Student: The target is a YCII-related domain-containing protein from Nostoc sphaeroides.

Target sequence: MSQLFAVVVATVREYYDYKNAHPEHDLNQLAWFREQYEKGTLLCCGPFFPHDGTGLWVIQAENLEAAQAIVNSSPRVRDGMLADSARVVKWEVHIGRDRFESVNR

Starting nanobody, numbered sequentially rather than by an antibody scheme: QVQLQESGGGLVQAGGSLRLSCAASGSISSFRYMTWYRQAPGKQREWVATMDDDGDIEYASSVEGRFTLSRDNAKNTVYLQMNSLKPEDTAVYYCNLGNWPIDYWGQGTQVTVSS

Backbone model:
Amino acid sequence: MSQLFAVVVATVREYYDYKNAHPEHDLNQLAWFREQYEKGTLLCCGPFFPHDGTGLWVIQAENLEAAQAIVNSSPRVRDGMLADSARVVKWEVHIGRDRFESVNR
Amino acid sequence: QVQLQESGGGLVQAGGSLRLSCAASGSISSFRYMTWYRQAPGKQREWVATMDDDGDIEYASSVEGRFTLSRDNAKNTVYLQMNSLKPEDTAVYYCNLGNWPIDYWGQGTQVTVSS
Repeated sequence: MSQLFAVVVATVREYYDYKNAHPEHDLNQLAWFREQYEKGTLLCCGPFFPHDGTGLWVIQAENLEAAQAIVNSSPRVRDGMLADSARVVKWEVHIGRDRFESVNR
Repeated sequence: QVQLQESGGGLVQAGGSLRLSCAASGSISSFRYMTWYRQAPGKQREWVATMDDDGDIEYASSVEGRFTLSRDNAKNTVYLQMNSLKPEDTAVYYCNLGNWPIDYWGQGTQVTVSS
């Protein structure tokens, strides 16, 4: 049974210098987002406003271990650019779940 | 890859004005956000102003009413008009343009406001 997870992300302080030195990092991250979206594991993602390196990924997985494994496969994690403060939490959608399902129809 | 170059910084007396430019090496017409940040010595980079993909402009409260963000897609340039400058506005100003998560940063331009 698939569950929803909120991935509250933050990039490390060094992220801006890193991406300038490694222009492929964000390209790899975008490709990863698109791949997860095509698989149906990523429902949506984006930065918070104002842009301070924080954002939200909403993913679908069988359990917390699976959700964490998906997050850990991202270039953000693999390249060490996701801060330790990032959290993967089960998100119980009591109102509005059907809005996600109807958009993906 | 798009490269950005800020210009228009300099030394100005309090109450004066400067216009910063951020010139892109390629088209900016498809970018979904255009942002200025600033960083004073020993401090964290501070958000100044953003134009989002709806065309709405947001300003930090410390600059609202004094700074104006604009763009010229034909010239691939973003502007920050800074009026009524204060010593507290002294910083290196950076432009940031793009479509999250892919965006581009300039090298910065120094603004120094003397009393």

Tutor: All structures and binding changes here are computed predictions, not measurements.

Student: Is the nanobody's D103L variant predicted to bind the target more strongly?

Tutor: No, it is predicted to bind more weakly. Asp103, in the binder's CDR3 loop, forms a salt bridge with target Lys19, although it also lies near the like-charged target Asp26. Leucine makes only a backbone hydrogen bond to Lys19. Losing the carboxylate apparently outweighs any relief from repulsion, and the starting design remains the baseline.

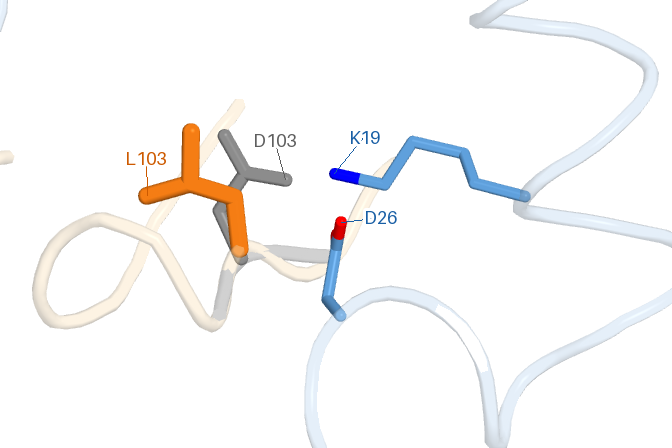
D103L beside target Lys19 and Asp26, with the old side chain gray, the new one orange and target residues blue. Only one of the repeated predictions is pictured each time, with dashes for its possible hydrogen bonds; only those that persist from model to model count as bonds in the text.

Student: Summarise the binding consequence of P101F.

Tutor: Reduced binding is predicted. Pro101 in CDR3 rests against target Leu30 and Phe33. Phenylalanine is also hydrophobic, but this design has no reliable pose from which to read new contacts. Proline's compact ring and constrained backbone may be what matters.

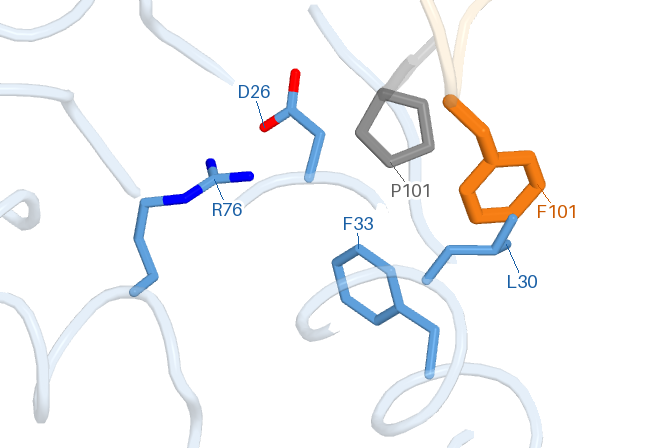
P101F with target Asp26, Leu30, Phe33 and Arg76.

Student: Is binding better after P101D/I102V, or not?

Tutor: It's predicted to be far worse. Aspartate brings a charge where proline meets target Leu30 and Phe33, while valine shortens a side chain that touches target Asp26, Leu27 and Leu30. The resulting complex is uncertain, and the two effects can't be separated.

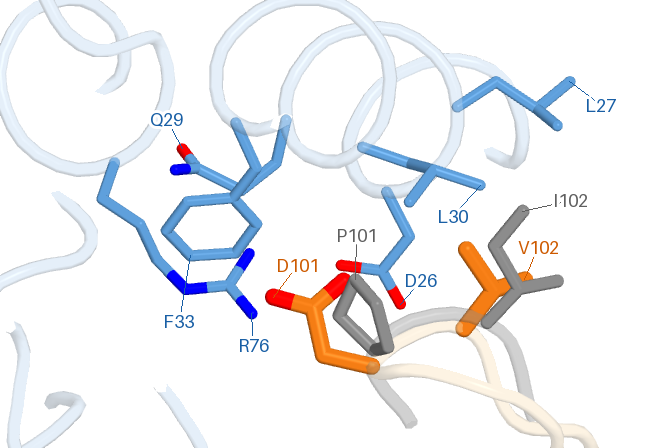
P101D/I102V overlaid on the baseline pose, near target Asp26, Leu27, Leu30 and Phe33.

Student: Is P101L likely to make the binder stickier?

Tutor: No, it is expected to be much less sticky. Leucine could in principle cover target Leu30 and Phe33 as proline does, yet no dependable binding arrangement emerges. This again suggests that hydrophobicity cannot replace proline's shape.

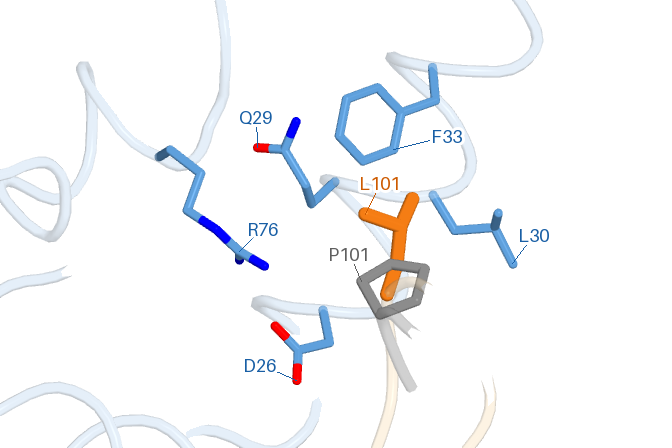
P101L overlaid on the baseline pose, near target Gln29, Leu30 and Phe33.

Student: If we swap in T35S/W100Y, does the binder hold on any differently?

Tutor: Yes, it is predicted to hold on far better, and this becomes the baseline. Position 35 in CDR1 makes no steady target contact with either side chain. In CDR3, Tyr100 keeps tryptophan's packing against target Phe33, Cys45, Gly46 and Pro47, and adds packing and a hydrogen bond with target Trp57. A smaller ring tipped with a hydroxyl seems to suit this largely nonpolar patch.

Elsewhere, binder Asn96 and Asp103 gain hydrogen bonds to target His51 and Tyr16 respectively, and binder Pro101 reaches target Gln29. Binder Ile102 loosens from target Asp26 and Leu27, and Asp103 gives up its salt bridge, so that bridge looks dispensable. With both mutations arriving together, this comparison credits neither alone.

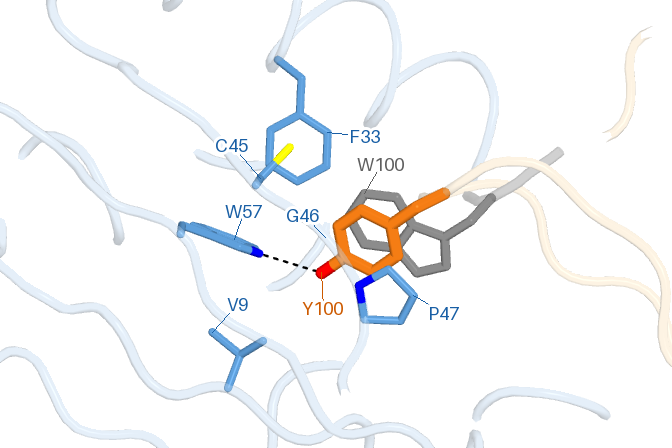
W100Y with target Phe33, Cys45, Gly46, Pro47 and Trp57.

Student: Is Y33Q/Y100F predicted to bind more strongly than that baseline?

Tutor: No, far more weakly in the prediction. Glutamine removes the CDR1 ring that lies against target His51, and phenylalanine lacks the hydroxyl for bonding to target Trp57. Either loss could matter, and the new contacts are too uncertain to describe.

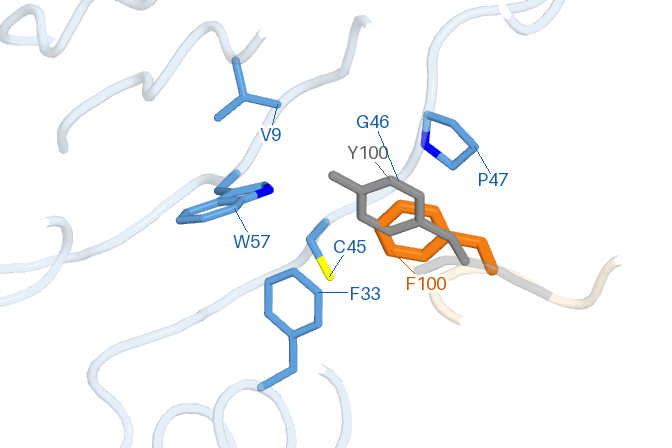
Y100F with target Phe33, Pro47 and Trp57.

Student: What is the binding consequence of Y100W?

Tutor: Reduced predicted binding. Tryptophan still covers target Phe33, Cys45, Gly46 and Pro47 but loses Trp57. The surrounding contacts revert too: the gains at target His51, Gln29 and Tyr16 vanish, while binder Ile102's packing and Asp103's salt bridge return. Because binder Ser35 stays, this isolates a benefit from Tyr100, without ruling out some help from the serine.

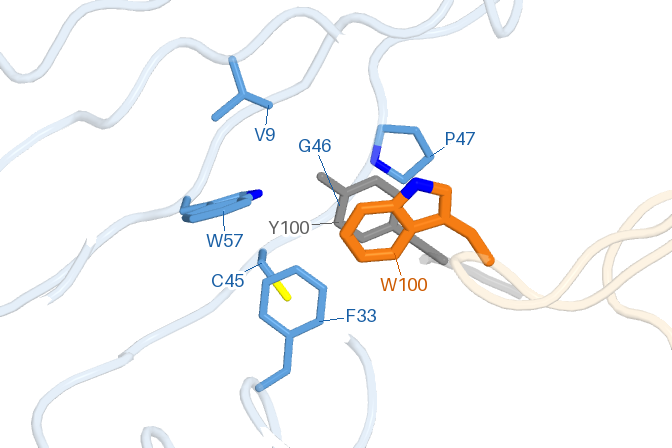
Y100W with target Phe33, Cys45, Gly46, Pro47 and Trp57.

Student: Is binding better after D53K/Y100W, or not?

Tutor: It's modelled as worse. Position 53 in CDR2 has no lasting target contact with either charge. Trp100 again loses target Trp57, with the same surrounding changes as when it comes alone, so it could account for the decline by itself.

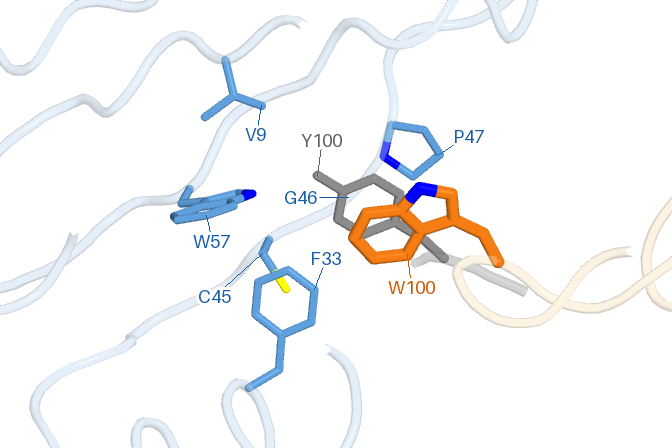
The Y100W mutation of this pair, with target Phe33, Pro47 and Trp57.

Student: Is Y33D likely to make the binder stickier?

Tutor: No, it is predicted to be far less sticky, with no trustworthy placement on the target. Here binder Tyr33 changes alone. Its broad ring lies against target His51, and a short, charged aspartate probably cannot supply that surface.

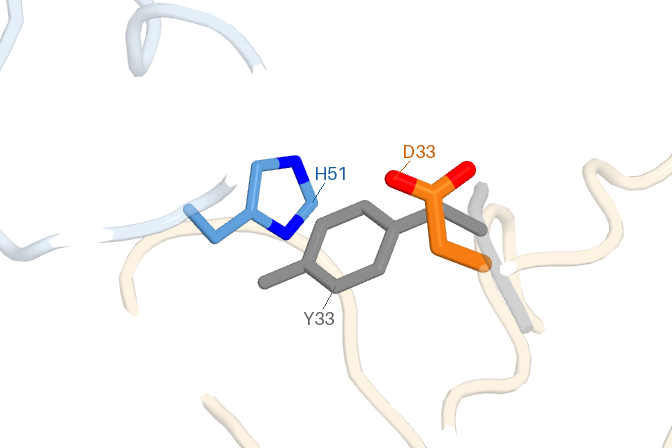
Y33D beside target His51.

Student: With I102G/D103S, does the binder hold on any differently?

Tutor: Yes, it loses much of its predicted hold, and its position becomes uncertain. Binder Ile102 only grazes target Asp26, Leu27 and Leu30, while Asp103 hydrogen-bonds to target Tyr16 and, through backbone, Lys19. Glycine may slacken the loop and serine may fall short of Tyr16, but neither effect is isolated.

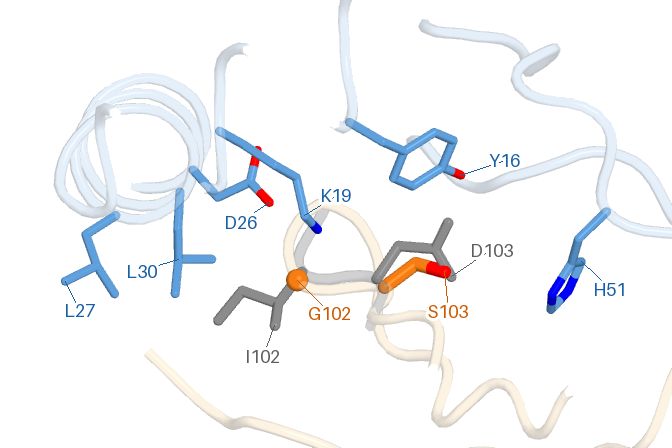
I102G/D103S overlaid on the baseline pose, near target Tyr16, Lys19, Asp26, Leu27 and Leu30.

Student: Is Y100R predicted to bind more strongly?

Tutor: No, it is expected to bind far more weakly. Arginine replaces the ring nestled against target Phe33, Pro47 and Trp57 with a flexible, charged chain. No convincing complex emerges, plausibly because burying a charge there is costly.

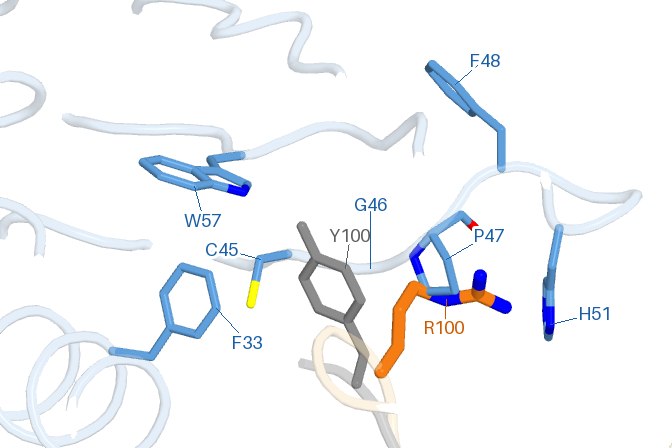
Y100R overlaid on the baseline pose, near target Phe33, Pro47, His51 and Trp57.

Student: Summarise what I102M does to binding.

Tutor: Enhanced binding is predicted. Where isoleucine only brushes target Asp26, Leu27 and Leu30, methionine packs against them. Its longer, unbranched chain probably reaches this helix more easily. The baseline now carries T35S/W100Y/I102M.

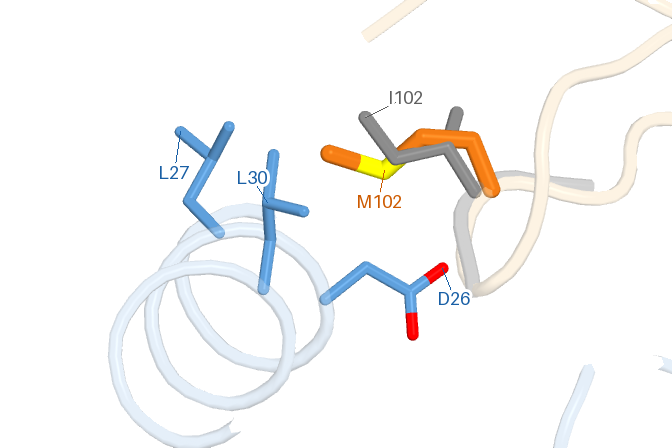
I102M with target Asp26, Leu27 and Leu30.

Student: Is binding better after Y104S, or not?

Tutor: It's predicted to be worse. Tyr104 in CDR3 makes only glancing contact with target Lys19, and so does serine. The contacts don't explain the drop.

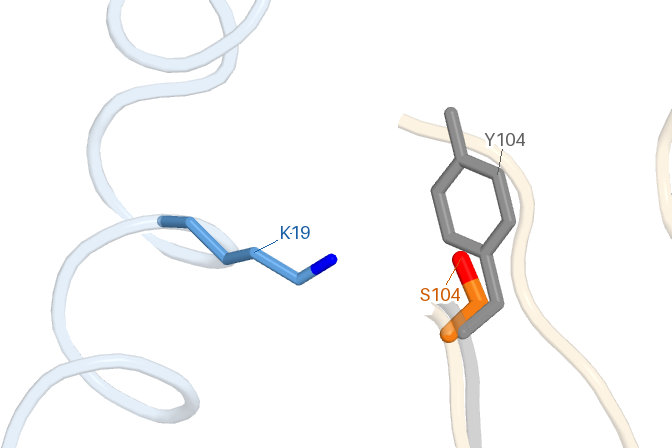
Y104S beside target Lys19.

Student: Is D103E likely to make the binder stickier?

Tutor: No, less sticky in the prediction. Glutamate keeps the hydrogen bond and packing with target Tyr16, and the backbone bond to target Lys19. However, binder Met102 loses its packing against target Leu30. The charge is unchanged, so the extra length may be nudging the loop.

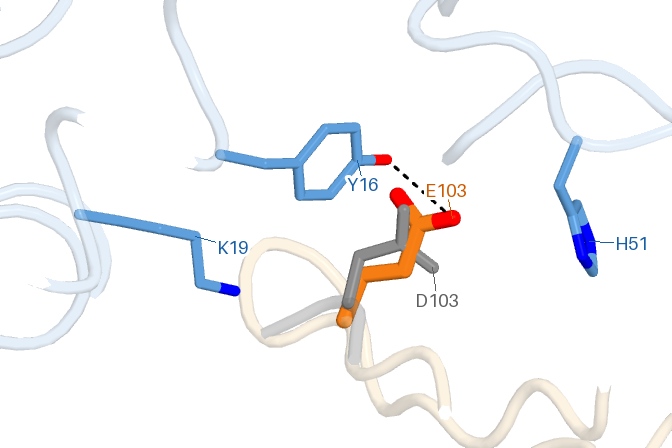
D103E with target Tyr16, Lys19 and His51.

Student: If we swap Y100W into this baseline, does the hold change?

Tutor: Yes, the predicted hold is far weaker. Tryptophan keeps the patch around target Phe33 but again loses Trp57. Binder Asn96 also loses target His51, and binder Pro101 loses target Gln29 and Arg76. Binder Tyr37, Arg45 and Thr50 gain packing against target His51, Tyr16 and Phe49 respectively, which apparently doesn't compensate.

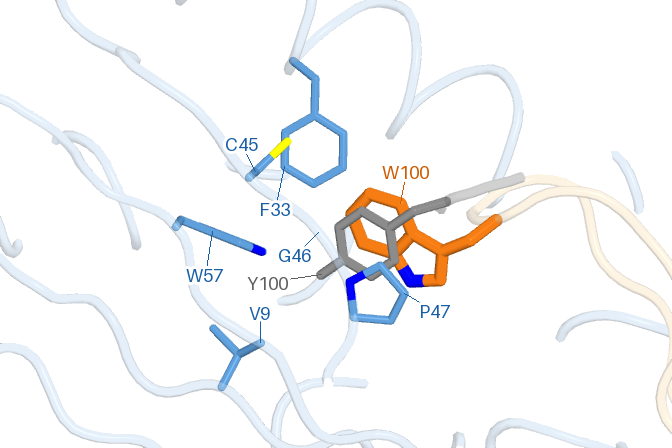
Y100W with target Val9, Phe33, Pro47 and Trp57.

Student: Is Y33S/M102K predicted to bind more strongly?

Tutor: No, its computed binding is far weaker, and its pose is unreliable. Serine removes the ring against target His51. Lysine might conceivably pair with target Asp26, but it also puts a charge where methionine meets target Leu27 and Leu30. Either mutation, or both, could be responsible.

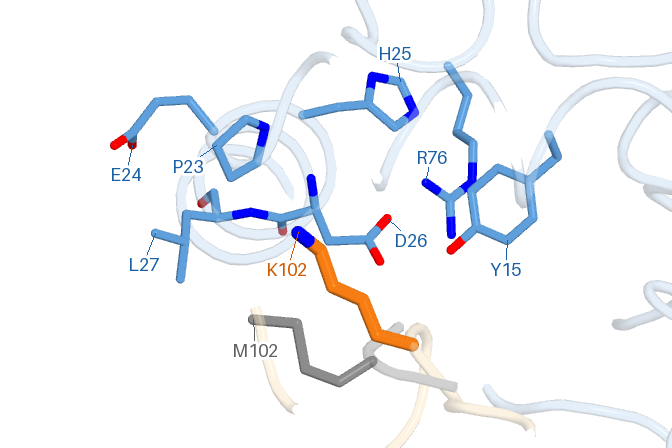
M102K overlaid on the baseline pose, near target Tyr15, Asp26, Leu27 and Arg76.

Student: What is the binding consequence of Y104F?

Tutor: Predicted binding is about the same, and the baseline keeps tyrosine. Both rings just skim target Lys19. Since serine does worse here, the ring seems to matter more than the hydroxyl, perhaps by supporting the binder's own loop.

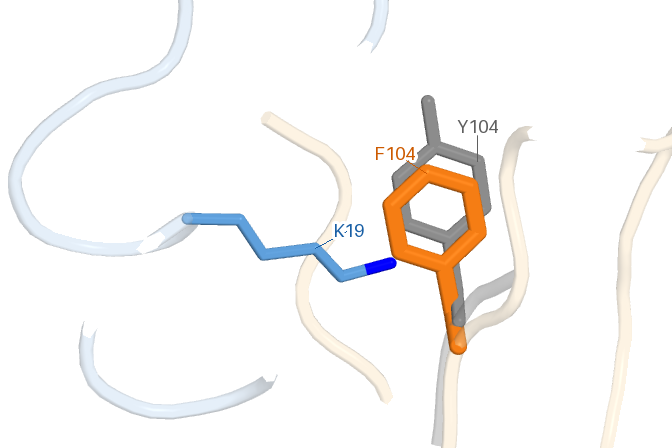
Y104F beside target Lys19.

Student: Is binding better after N96M/Y100R, or not?

Tutor: It's expected to be far worse, with no clear docking arrangement. Methionine removes the CDR3 amide that bonds to target His51, and arginine removes the ring that meets target Phe33 and Trp57. Y100R is damaging alone in an earlier design, so this says little about N96M.

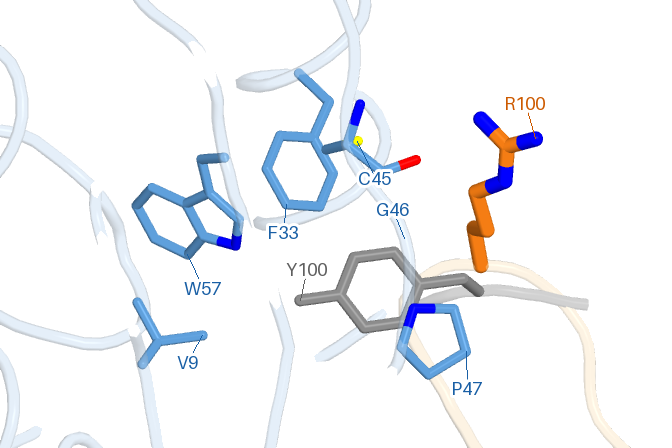
Y100R overlaid on the baseline pose, near target Phe33, Cys45, Pro47 and Trp57.

Student: Is P101E likely to make the binder stickier?

Tutor: No, it is predicted to be far less sticky. In the baseline, Pro101 lies against target Gln29, Leu30 and Phe33, with backbone hydrogen bonds to target Tyr15 and Arg76. Glutamate keeps only Leu30 and forms a salt bridge with target Arg34. The binder shifts: its Tyr37 and Arg45 gain packing with target His51 and Tyr16, but its Tyr100 leaves target Phe33, Cys45 and Gly46. The new bridge seems a poor trade for that fit.

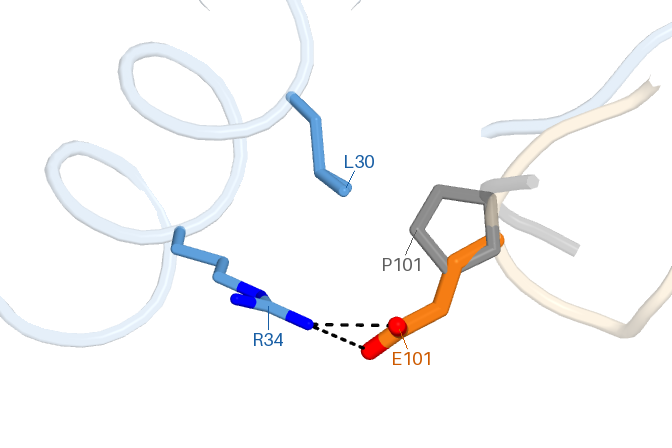
P101E with target Leu30 and Arg34, the baseline binder overlaid on the new pose.

Student: Which design comes out best overall?

Tutor: T35S/W100Y/I102M, which is predicted to bind far better than the starting nanobody.

Its sequence: QVQLQESGGGLVQAGGSLRLSCAASGSISSFRYMSWYRQAPGKQREWVATMDDDGDIEYASSVEGRFTLSRDNAKNTVYLQMNSLKPEDTAVYYCNLGNYPMDYWGQGTQVTVSS

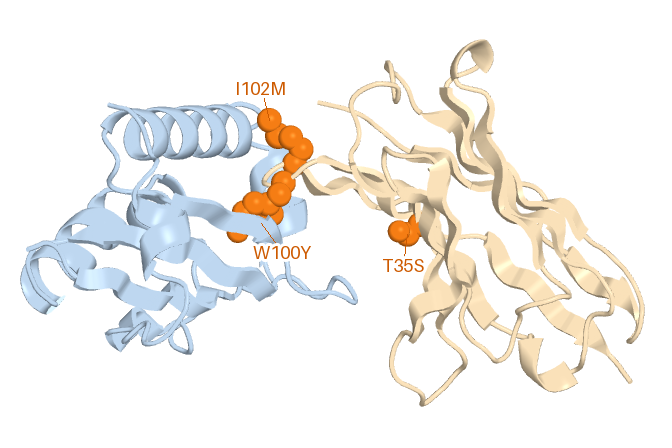
The whole final complex, with the target pale blue, the binder pale orange and the side chains changed by T35S/W100Y/I102M as orange spheres.

Student: What does this target want from a binder?

Tutor: The predictions favor a closely fitted CDR3. At binder position 100 they favor tyrosine, which covers target Phe33, Cys45, Gly46 and Pro47 and hydrogen-bonds to Trp57. They prefer compact proline at 101 against target Gln29, Leu30 and Phe33, flexible, nonpolar methionine at 102 against target Asp26, Leu27 and Leu30, and short aspartate at 103 beside target Tyr16. Either tyrosine or phenylalanine serves at 104.

Around target Phe49, Pro50 and His51, the favored design keeps the ring of binder Tyr33. Binder Asn96 and framework Tyr37 and Trp47 also meet that loop, and binder Gln1 and Trp105 meet target Asn20 and Tyr16, though their individual worth is untested, as is that of binder Ser35.

The predictions argue against tryptophan or arginine at 100, replacing Pro101, lengthening Asp103 or making it nonpolar, and trading the rings at 33 or 104 for small polar side chains.